Designing a minibinder against HypA

A histidine sits at one end of a helix in the hydrogenase maturation factor HypA, from unclassified Spirochaetota. That helix and nearby strands form the site for a 64-residue minibinder. All structures and binding outcomes here come from computation, and none has been measured.

Target sequence: MMRVFQPDRQFTEFTMHELSLAMSVREIVEDAAKQNGAKKVNEVNIIVGEFSSVSSDALEFAMDVAKKGSVFEEAKINIKTTKTILLCSQCNQETAMKDYIFKCGACESASVKIVSGDRMYVDSIDIEN

Starting binder: RRKLLIGVLFEELYDDDDDDDDGEIIIATVRVKDEDGNVVATYVYVFYFYYDYYYFFFFFFFPQ

The two are predicted to dock like this:
């Protein structure tokens, strides 16, 4: 399956990464709608982790572009962010990452690992047959 | 009428194998769920982007 488009210069403020993700979502949603005999997609529900490589504002714009001419052109695009959770190896507590600072919220140790909130995903779609 | 509850997890890949100048690979794992939240089908899509000119994907079935 092959699609070709060219962004303009103004679109580059919203990185090509978010546009690529939005076009990927479009392909998946169209395939899922087709496989289920859907006439229309009413909602696409997306979750973005705070430490993902994805800007939710840029993704919202990219989704508005990607939906044109698709089965979900009139769909409500719901984007929700989630916190990034860090596990500290010093005190073994899980704390939410604040302000992109990679340290434990309890003991301020830098010995932390991300355990969630670092990915983007589509949570669900609402179709109408 | 039907609501389709799917989970699609997007992953970035490092471009370890390839060109420095042209693309990214997006892997999307699609999990189709029943009313109880159990995964009943899994598909994997691979998207390959070159300066916004091309998309490439394939998928697998992993039936339960």
């Amino acid at each position: 399956m092959m699609r070709v488009f060219q962004p303009d210069r103004q679109f580059t403020e919203f990185t090509m990464h978010e546009l690529s993700l939005a076009m990927s979502v479009r392909e998946i949603v169209e395939d899922a709608a087709k496989q289920n005999g859907a006439k229309k997609v009413n909602e696409v529900n997306i979750i973005v982790g705070e430490f993902s490589s994805v800007s939710s504002d840029a993704l919202e714009f990219a989704m508005d572009v990607a939906k044109k001419g698709s089965v979900f052109e009139e769909a409500k695009i719901n984007i929700k962010t989630t916190k990034t959770i860090l596990l500290c190896s010093q005190c073994n507590q899980e704390t939410a990452m604040k302000d992109y600072i990679f340290k434990c919220g309890a003991c301020e140790s830098a010995s932390v690992k991300i355990v969630s909130g670092d990915r983007m995903y589509v949570d669900s779609i609402d179709i109408e047959n | 009428r039907r609501k389709l509850l799917i989970g699609v997890l997007f992953e970035e890949l490092y471009d370890d194998d390839d060109d420095d100048d042209d693309g990214e690979i997006i892997i999307a794992t699609v999990r189709v769920k029943d009313e109880d939240g159990n995964v009943v089908a899994t598909y994997v899509y691979v998207f390959y982007f070159y300066y916004d000119y091309y998309y490439f994907f394939f998928f697998f079935f992993f039936p339960q």

Each variant is compared with the parent sequence, the best design so far, and its substitutions carry forward only if it improves on that design. Substituted positions always belong to the binder, and the residues they contact belong to the target.

Problem: Binder V30, on strand 2, rests against target I28. What does V to F at position 30 do?

Solution: Predicted affinity falls, and no reliable pose emerges. The ring is probably too bulky for the space beside the helix.

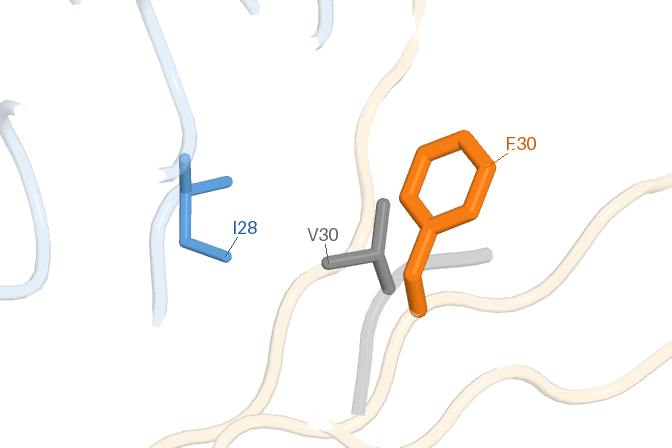
V to F at position 30 beside target I28, with the old side chain gray, the new one orange and target residues blue. Each close-up shows one of several predicted models, with close polar atoms joined by dashes; the text goes by what most predictions agree on, which may be fewer bonds.

Problem: Binder F10, on strand 1, contacts target L21, V25, I28, M120 and V122, and pairs its backbone with M120. What follows from F to S at position 10?

Solution: The modelled interaction gets weaker, leaving the binder's placement uncertain. Small, polar serine presumably cannot fill this hydrophobic patch.

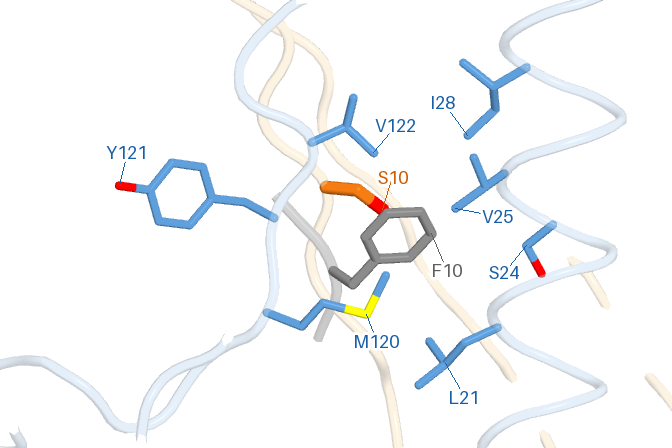
F to S at position 10, overlaid on the parent's pose, among target L21, V25, I28, M120 and V122.

Problem: Binder E11 grazes target R119. How does E to D at position 11 fare?

Solution: Predicted affinity holds about level. D11 forms a salt bridge with R119, perhaps offset by the cost of stripping water from both charges.

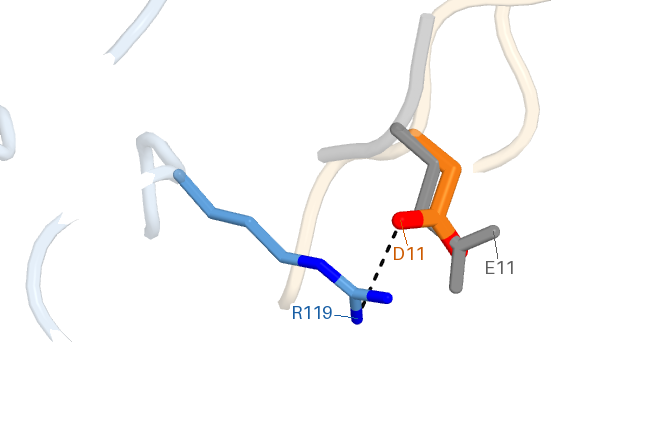
E to D at position 11 near target R119.

Problem: Binder F58, on strand 4, has no lasting target contact. What comes of F to K at position 58?

Solution: Predicted affinity rises, and K58 joins the parent sequence. It forms a salt bridge with target D31, while binder Y54 gains contacts with target R3 and M23, including a backbone hydrogen bond to R3. The charge pair may anchor strand 4.

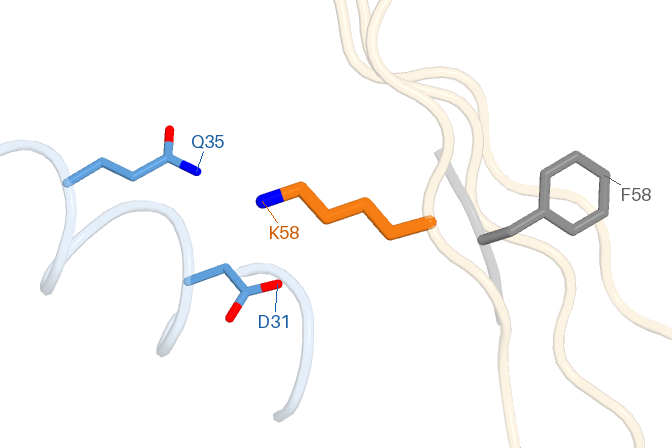
F to K at position 58 near target D31 and Q35.

Problem: Binder E12 and E24 touch target H17; E12 hydrogen-bonds to S53, and E24 to H17 and S20. Binder Y43 skims Q35. What happens with E to Y at position 12, E to D at 24 and Y to F at 43?

Solution: The modelled interaction weakens. Y12 still touches H17 but lacks the S53 bond, and neither D24 nor F43 holds a contact. Lost hydrogen bonds are a plausible cause, though no substitution is isolated.

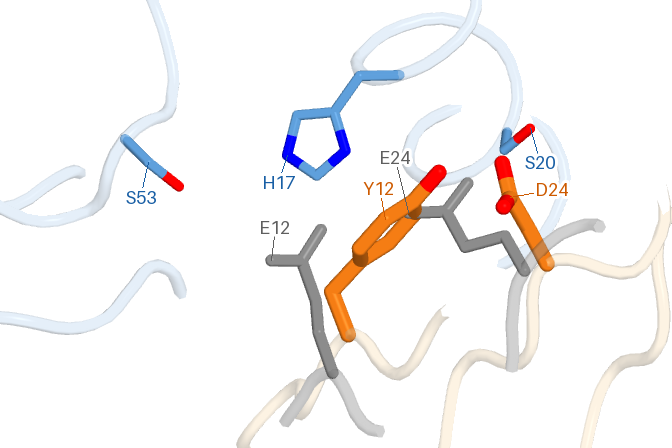
E to Y at position 12 and E to D at 24, with target H17, S20 and S53.

Problem: Binder L5 brushes target D123 and S124. On strand 3, F47 covers S24, E27 and I28, and F49 covers F5, S20 and M23. What about L to K at position 5, F to L at 47 and F to N at 49?

Solution: Predicted affinity falls sharply, with no dependable pose. Removing two rings probably leaves much of the helix uncovered, though K5 may contribute.

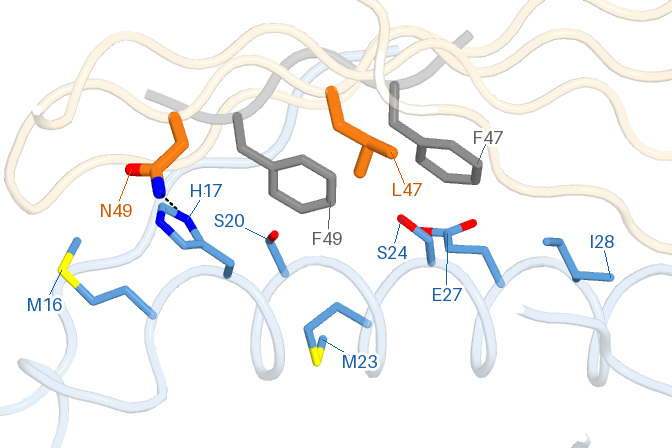
F to L at position 47 and F to N at 49, facing target S20, M23, S24, E27 and I28.

Problem: Binder R2 hydrogen-bonds to target N36 and I127, E24 to H17 and S20, and Y45 to D31. Both Y45 and F47 lie against I28. What follows from R to T at position 2, E to Q at 24, Y to K at 45 and F to S at 47?

Solution: The modelled interaction gets far weaker, and the binder cannot be placed reliably. Aromatic packing and polar bonds may be lost together.

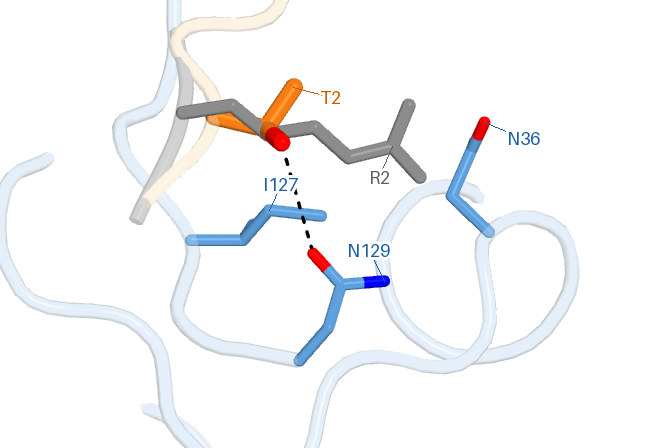
R to T at position 2 near target N36, I127 and N129.

Problem: Binder L5 skims target D123 and S124, Y45 meets I28 and D31, and F49 meets F5, S20 and M23. How do L to H at position 5, Y to E at 45 and F to W at 49 fare?

Solution: Predicted affinity falls. H5 stays peripheral and W49 hydrogen-bonds to S20 and S24, but E45 puts a negative charge near D31, and binder residues 52 to 54 lose contacts with target residues 3 to 5. Repulsion and disrupted strand pairing could both matter.

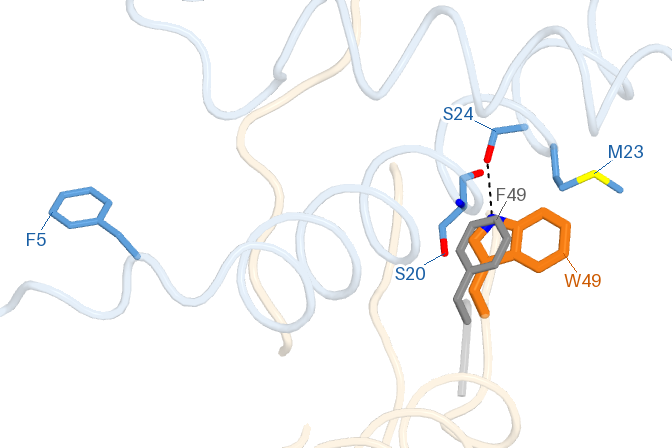
F to W at position 49 among target F5, S20, M23 and S24.

Problem: Binder R2 bonds to target N36 and I127, I6 lies against V122 and I125, and E12 meets H17 and S53. What comes of R to E at position 2, I to L at 6 and E to D at 12?

Solution: The modelled interaction is essentially unchanged. E2 loses N36, D12 leaves H17 and S53, and binder V30 loses I28. Meanwhile L6 reaches A32 and binder G7 gains backbone bonds, so gains may cancel losses.

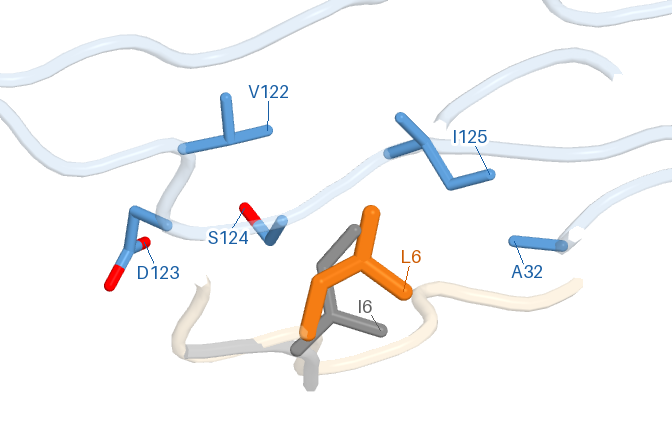
I to L at position 6 near target A32, V122 and I125.

Problem: Binder E12 meets target H17 and S53, Y45 meets I28 and D31, and loop residue D52 pairs its backbone with F5. What about E to D at position 12, Y to L at 45 and D to N at 52?

Solution: Predicted affinity falls steeply, and no trustworthy pose results. The previous variant tolerates D12, so suspicion rests on losing the tyrosine's ring and hydroxyl, although N52 cannot be excluded.

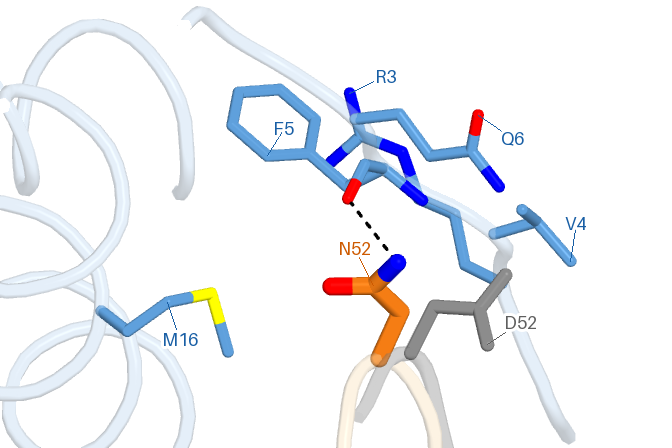
D to N at position 52 near target V4, F5 and Q6.

Problem: Binder L5 grazes target D123 and S124, and F47 covers the helix. Binder Y54 and F56 pair with the backbones of R3 and M1 respectively, and both touch E27. What happens with L to G at position 5, F to L at 47, Y to K at 54 and F to Q at 56?

Solution: The modelled interaction becomes much weaker, without a settled pose. Losing three rings likely strips away packing, and flexible glycine may loosen strand 1.

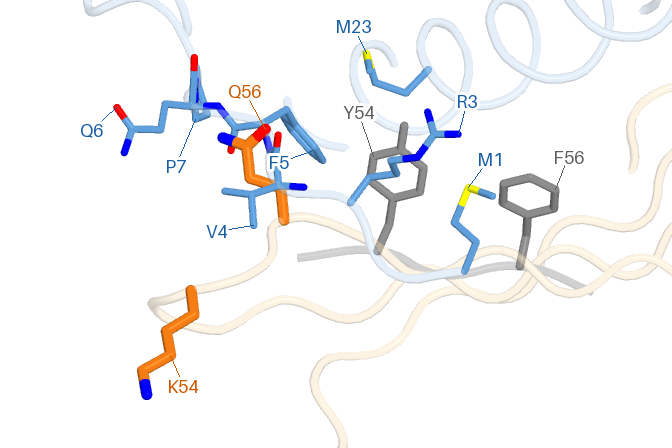
Y to K at position 54 and F to Q at 56, overlaid on the parent's pose, with target M1, R3, F5 and M23.

Problem: Binder G7 lightly contacts target V122 and D123. What does G to D at position 7 do?

Solution: Predicted affinity stays about the same. D7 only skims Y121 and V122. Changes elsewhere seem to balance: binder Y14 gains a hydrogen bond to H17, for example, while F10 loses its backbone bond to M120.

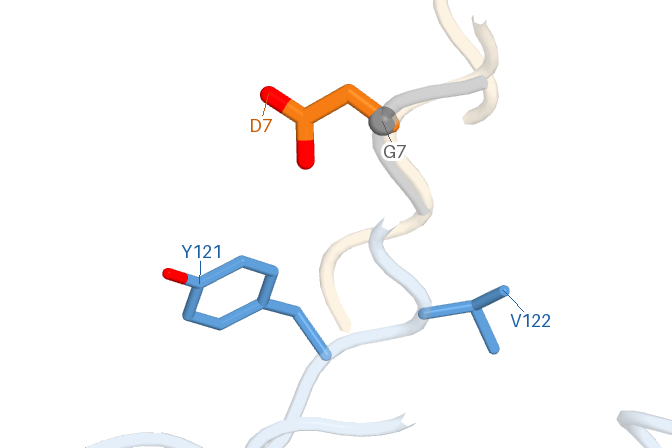
G to D at position 7 beside target Y121 and V122.

Problem: Binder K3 touches target S124, I6 lies against V122 and I125, and P63 has no stable partner. How do K to R at position 3, I to L at 6 and P to Q at 63 fare?

Solution: The modelled interaction gets stronger, and all three enter the parent sequence. Binder R3 forms salt bridges with E43 and D126, L6 sits against A32 and I125, and Q63 stays free. Arginine's broad charged group spanning two acids is a likely explanation, but it is not tested alone.

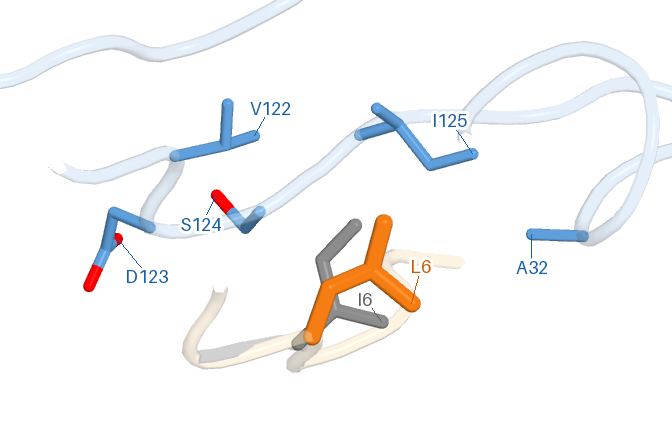
I to L at position 6 among target A32, V122 and I125.

Problem: Binder V40 has no lasting contact, D52 pairs with target F5, and F56 meets M1 and E27. What follows from V to L at position 40, D to G at 52 and F to Y at 56?

Solution: Predicted affinity falls. L40 stays free, G52 keeps the backbone bond and Y56 adds a hydrogen bond to E27, while binder E11 loses packing against R119. These contacts do not clearly explain the decline.

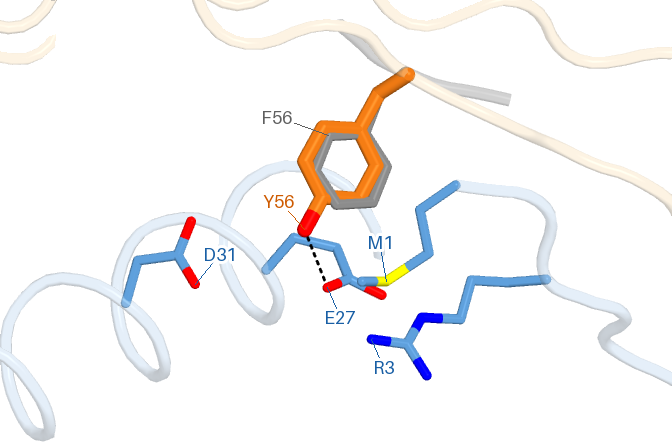
F to Y at position 56 near target M1, R3, E27 and D31.

Problem: Binder G7 and D52 make backbone bonds to target V122 and F5 respectively, L9 touches R119, and L13 has no regular partner. What comes of G to D at position 7, L to Q at 9, L to Y at 13 and D to G at 52?

Solution: Predicted affinity rises, and the parent sequence takes all four. Q9 hydrogen-bonds to R119 and lies against Y121, D7 makes only glancing contact, Y13 stays free and G52 keeps its bond. Binder E11 loses R119, and F10 its backbone bond to M120. Glutamine may suit the polar R119 better than leucine does, though its share is unknown.

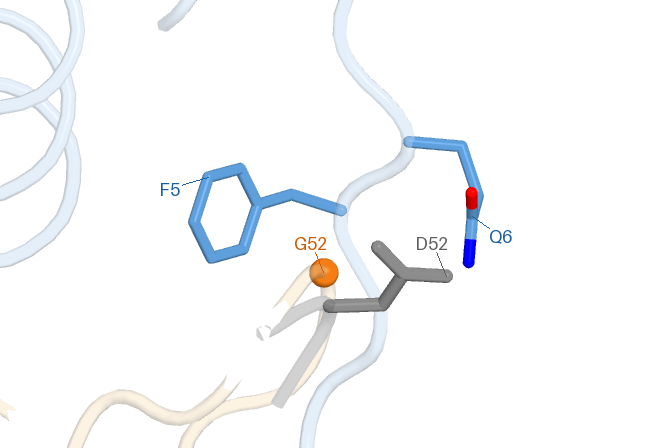
D to G at position 52 beside target F5 and Q6.

Problem: Binder E12 now bonds to target H17 and touches L21, V40 is free, and F56 meets M1 and E27. What about E to D at position 12, V to L at 40 and F to Y at 56?

Solution: The modelled interaction hardly changes. D12 keeps the H17 bond, binder E24 gains one, and L40 remains free. Y56 exchanges its backbone bond with M1 for a hydrogen bond to E27, possibly an even trade.

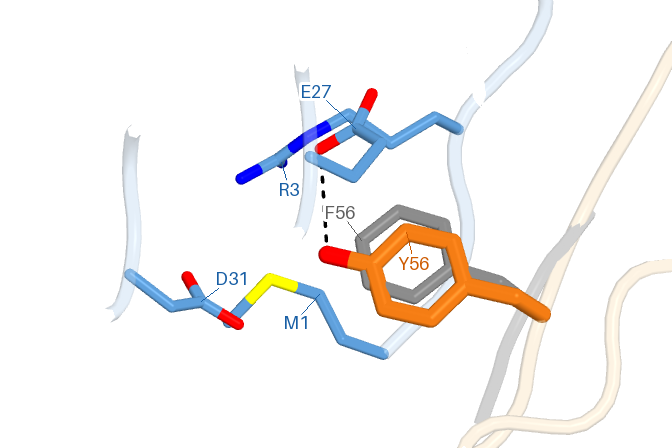
F to Y at position 56 with target M1, R3, E27 and D31.

Problem: Binder L5 brushes target D123 and S124. What does L to D at position 5 do?

Solution: The modelled interaction gets weaker. D5 remains peripheral, but binder R3 leaves E43 and D126 for D123, while binder R1 picks up D126. The added acid may divert the neighbouring arginine from its better partners.

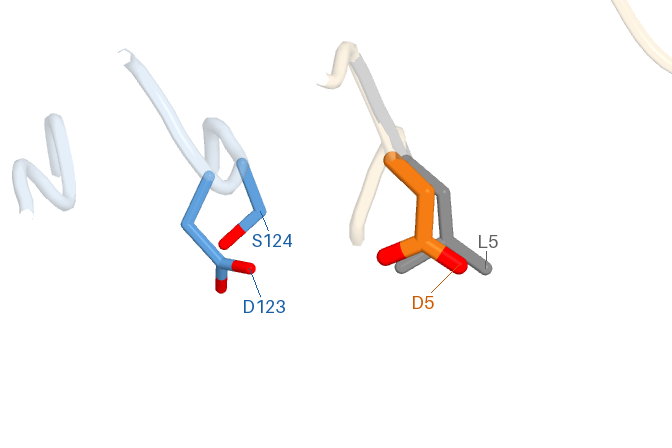
L to D at position 5 beside target D123 and S124.

Problem: Binder F49 lies against target F5, S20 and M23. What happens with F to T at position 49?

Solution: Predicted affinity falls a long way. T49 merely grazes S20, binder G52 and Y54 lose their contacts with F5, and Y54 shifts its hydrogen bonding from E27 to M23 and S24. The ring apparently bridges the target's helix and N-terminal segment, which threonine is too small to do.

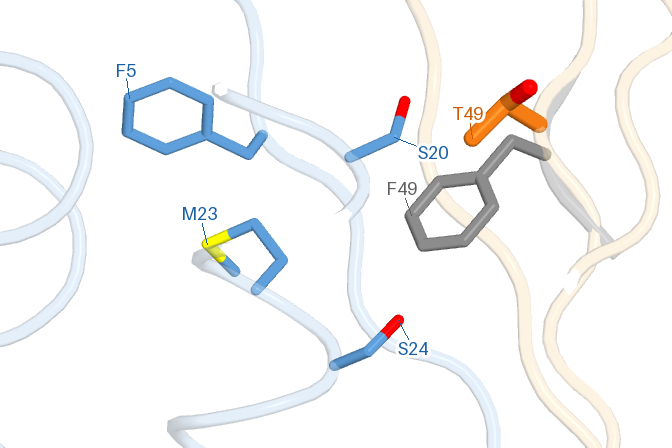
F to T at position 49 among target F5, S20, M23 and S24.

The best design carries R3, L6, D7, Q9, Y13, G52, K58 and Q63. Its predicted affinity is far above that of the start, and its interface is modelled with confidence.

Final binder: RRRLLLDVQFEEYYDDDDDDDDGEIIIATVRVKDEDGNVVATYVYVFYFYYGYYYFFKFFFFQQ

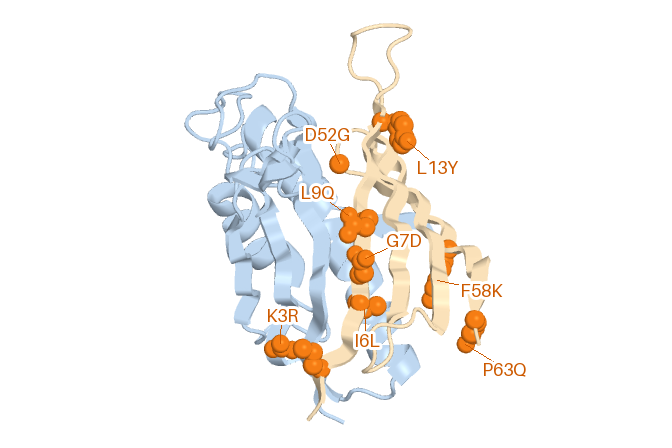
The whole final complex, with the target pale blue, the binder pale orange and side chains that differ from the start as orange spheres.

The predictions favor a binder that pairs backbones with both ends of HypA: positions 2, 4, 6 and 8 with the target strand from V122 to I127, and positions 52, 54 and 56 with target F5, R3 and M1. Along the helix they favor aromatic side chains. Single substitutions support binder F10 and especially F49, while the case for Y45, F47, Y54 and F56 rests on combined changes. Position 30 does better with compact valine than with phenylalanine.

Around this core, the predictions favor complementary polar groups: binder K58 against target D31 and, less certainly, binder R3 against E43 and D126, Q9 against R119, and hydrogen-bonding side chains at 12 and 24 near H17 and S20. They argue against shrinking the interface rings, crowding target I28, or placing an acid at binder position 5 and probably at 45, both close to acidic target residues.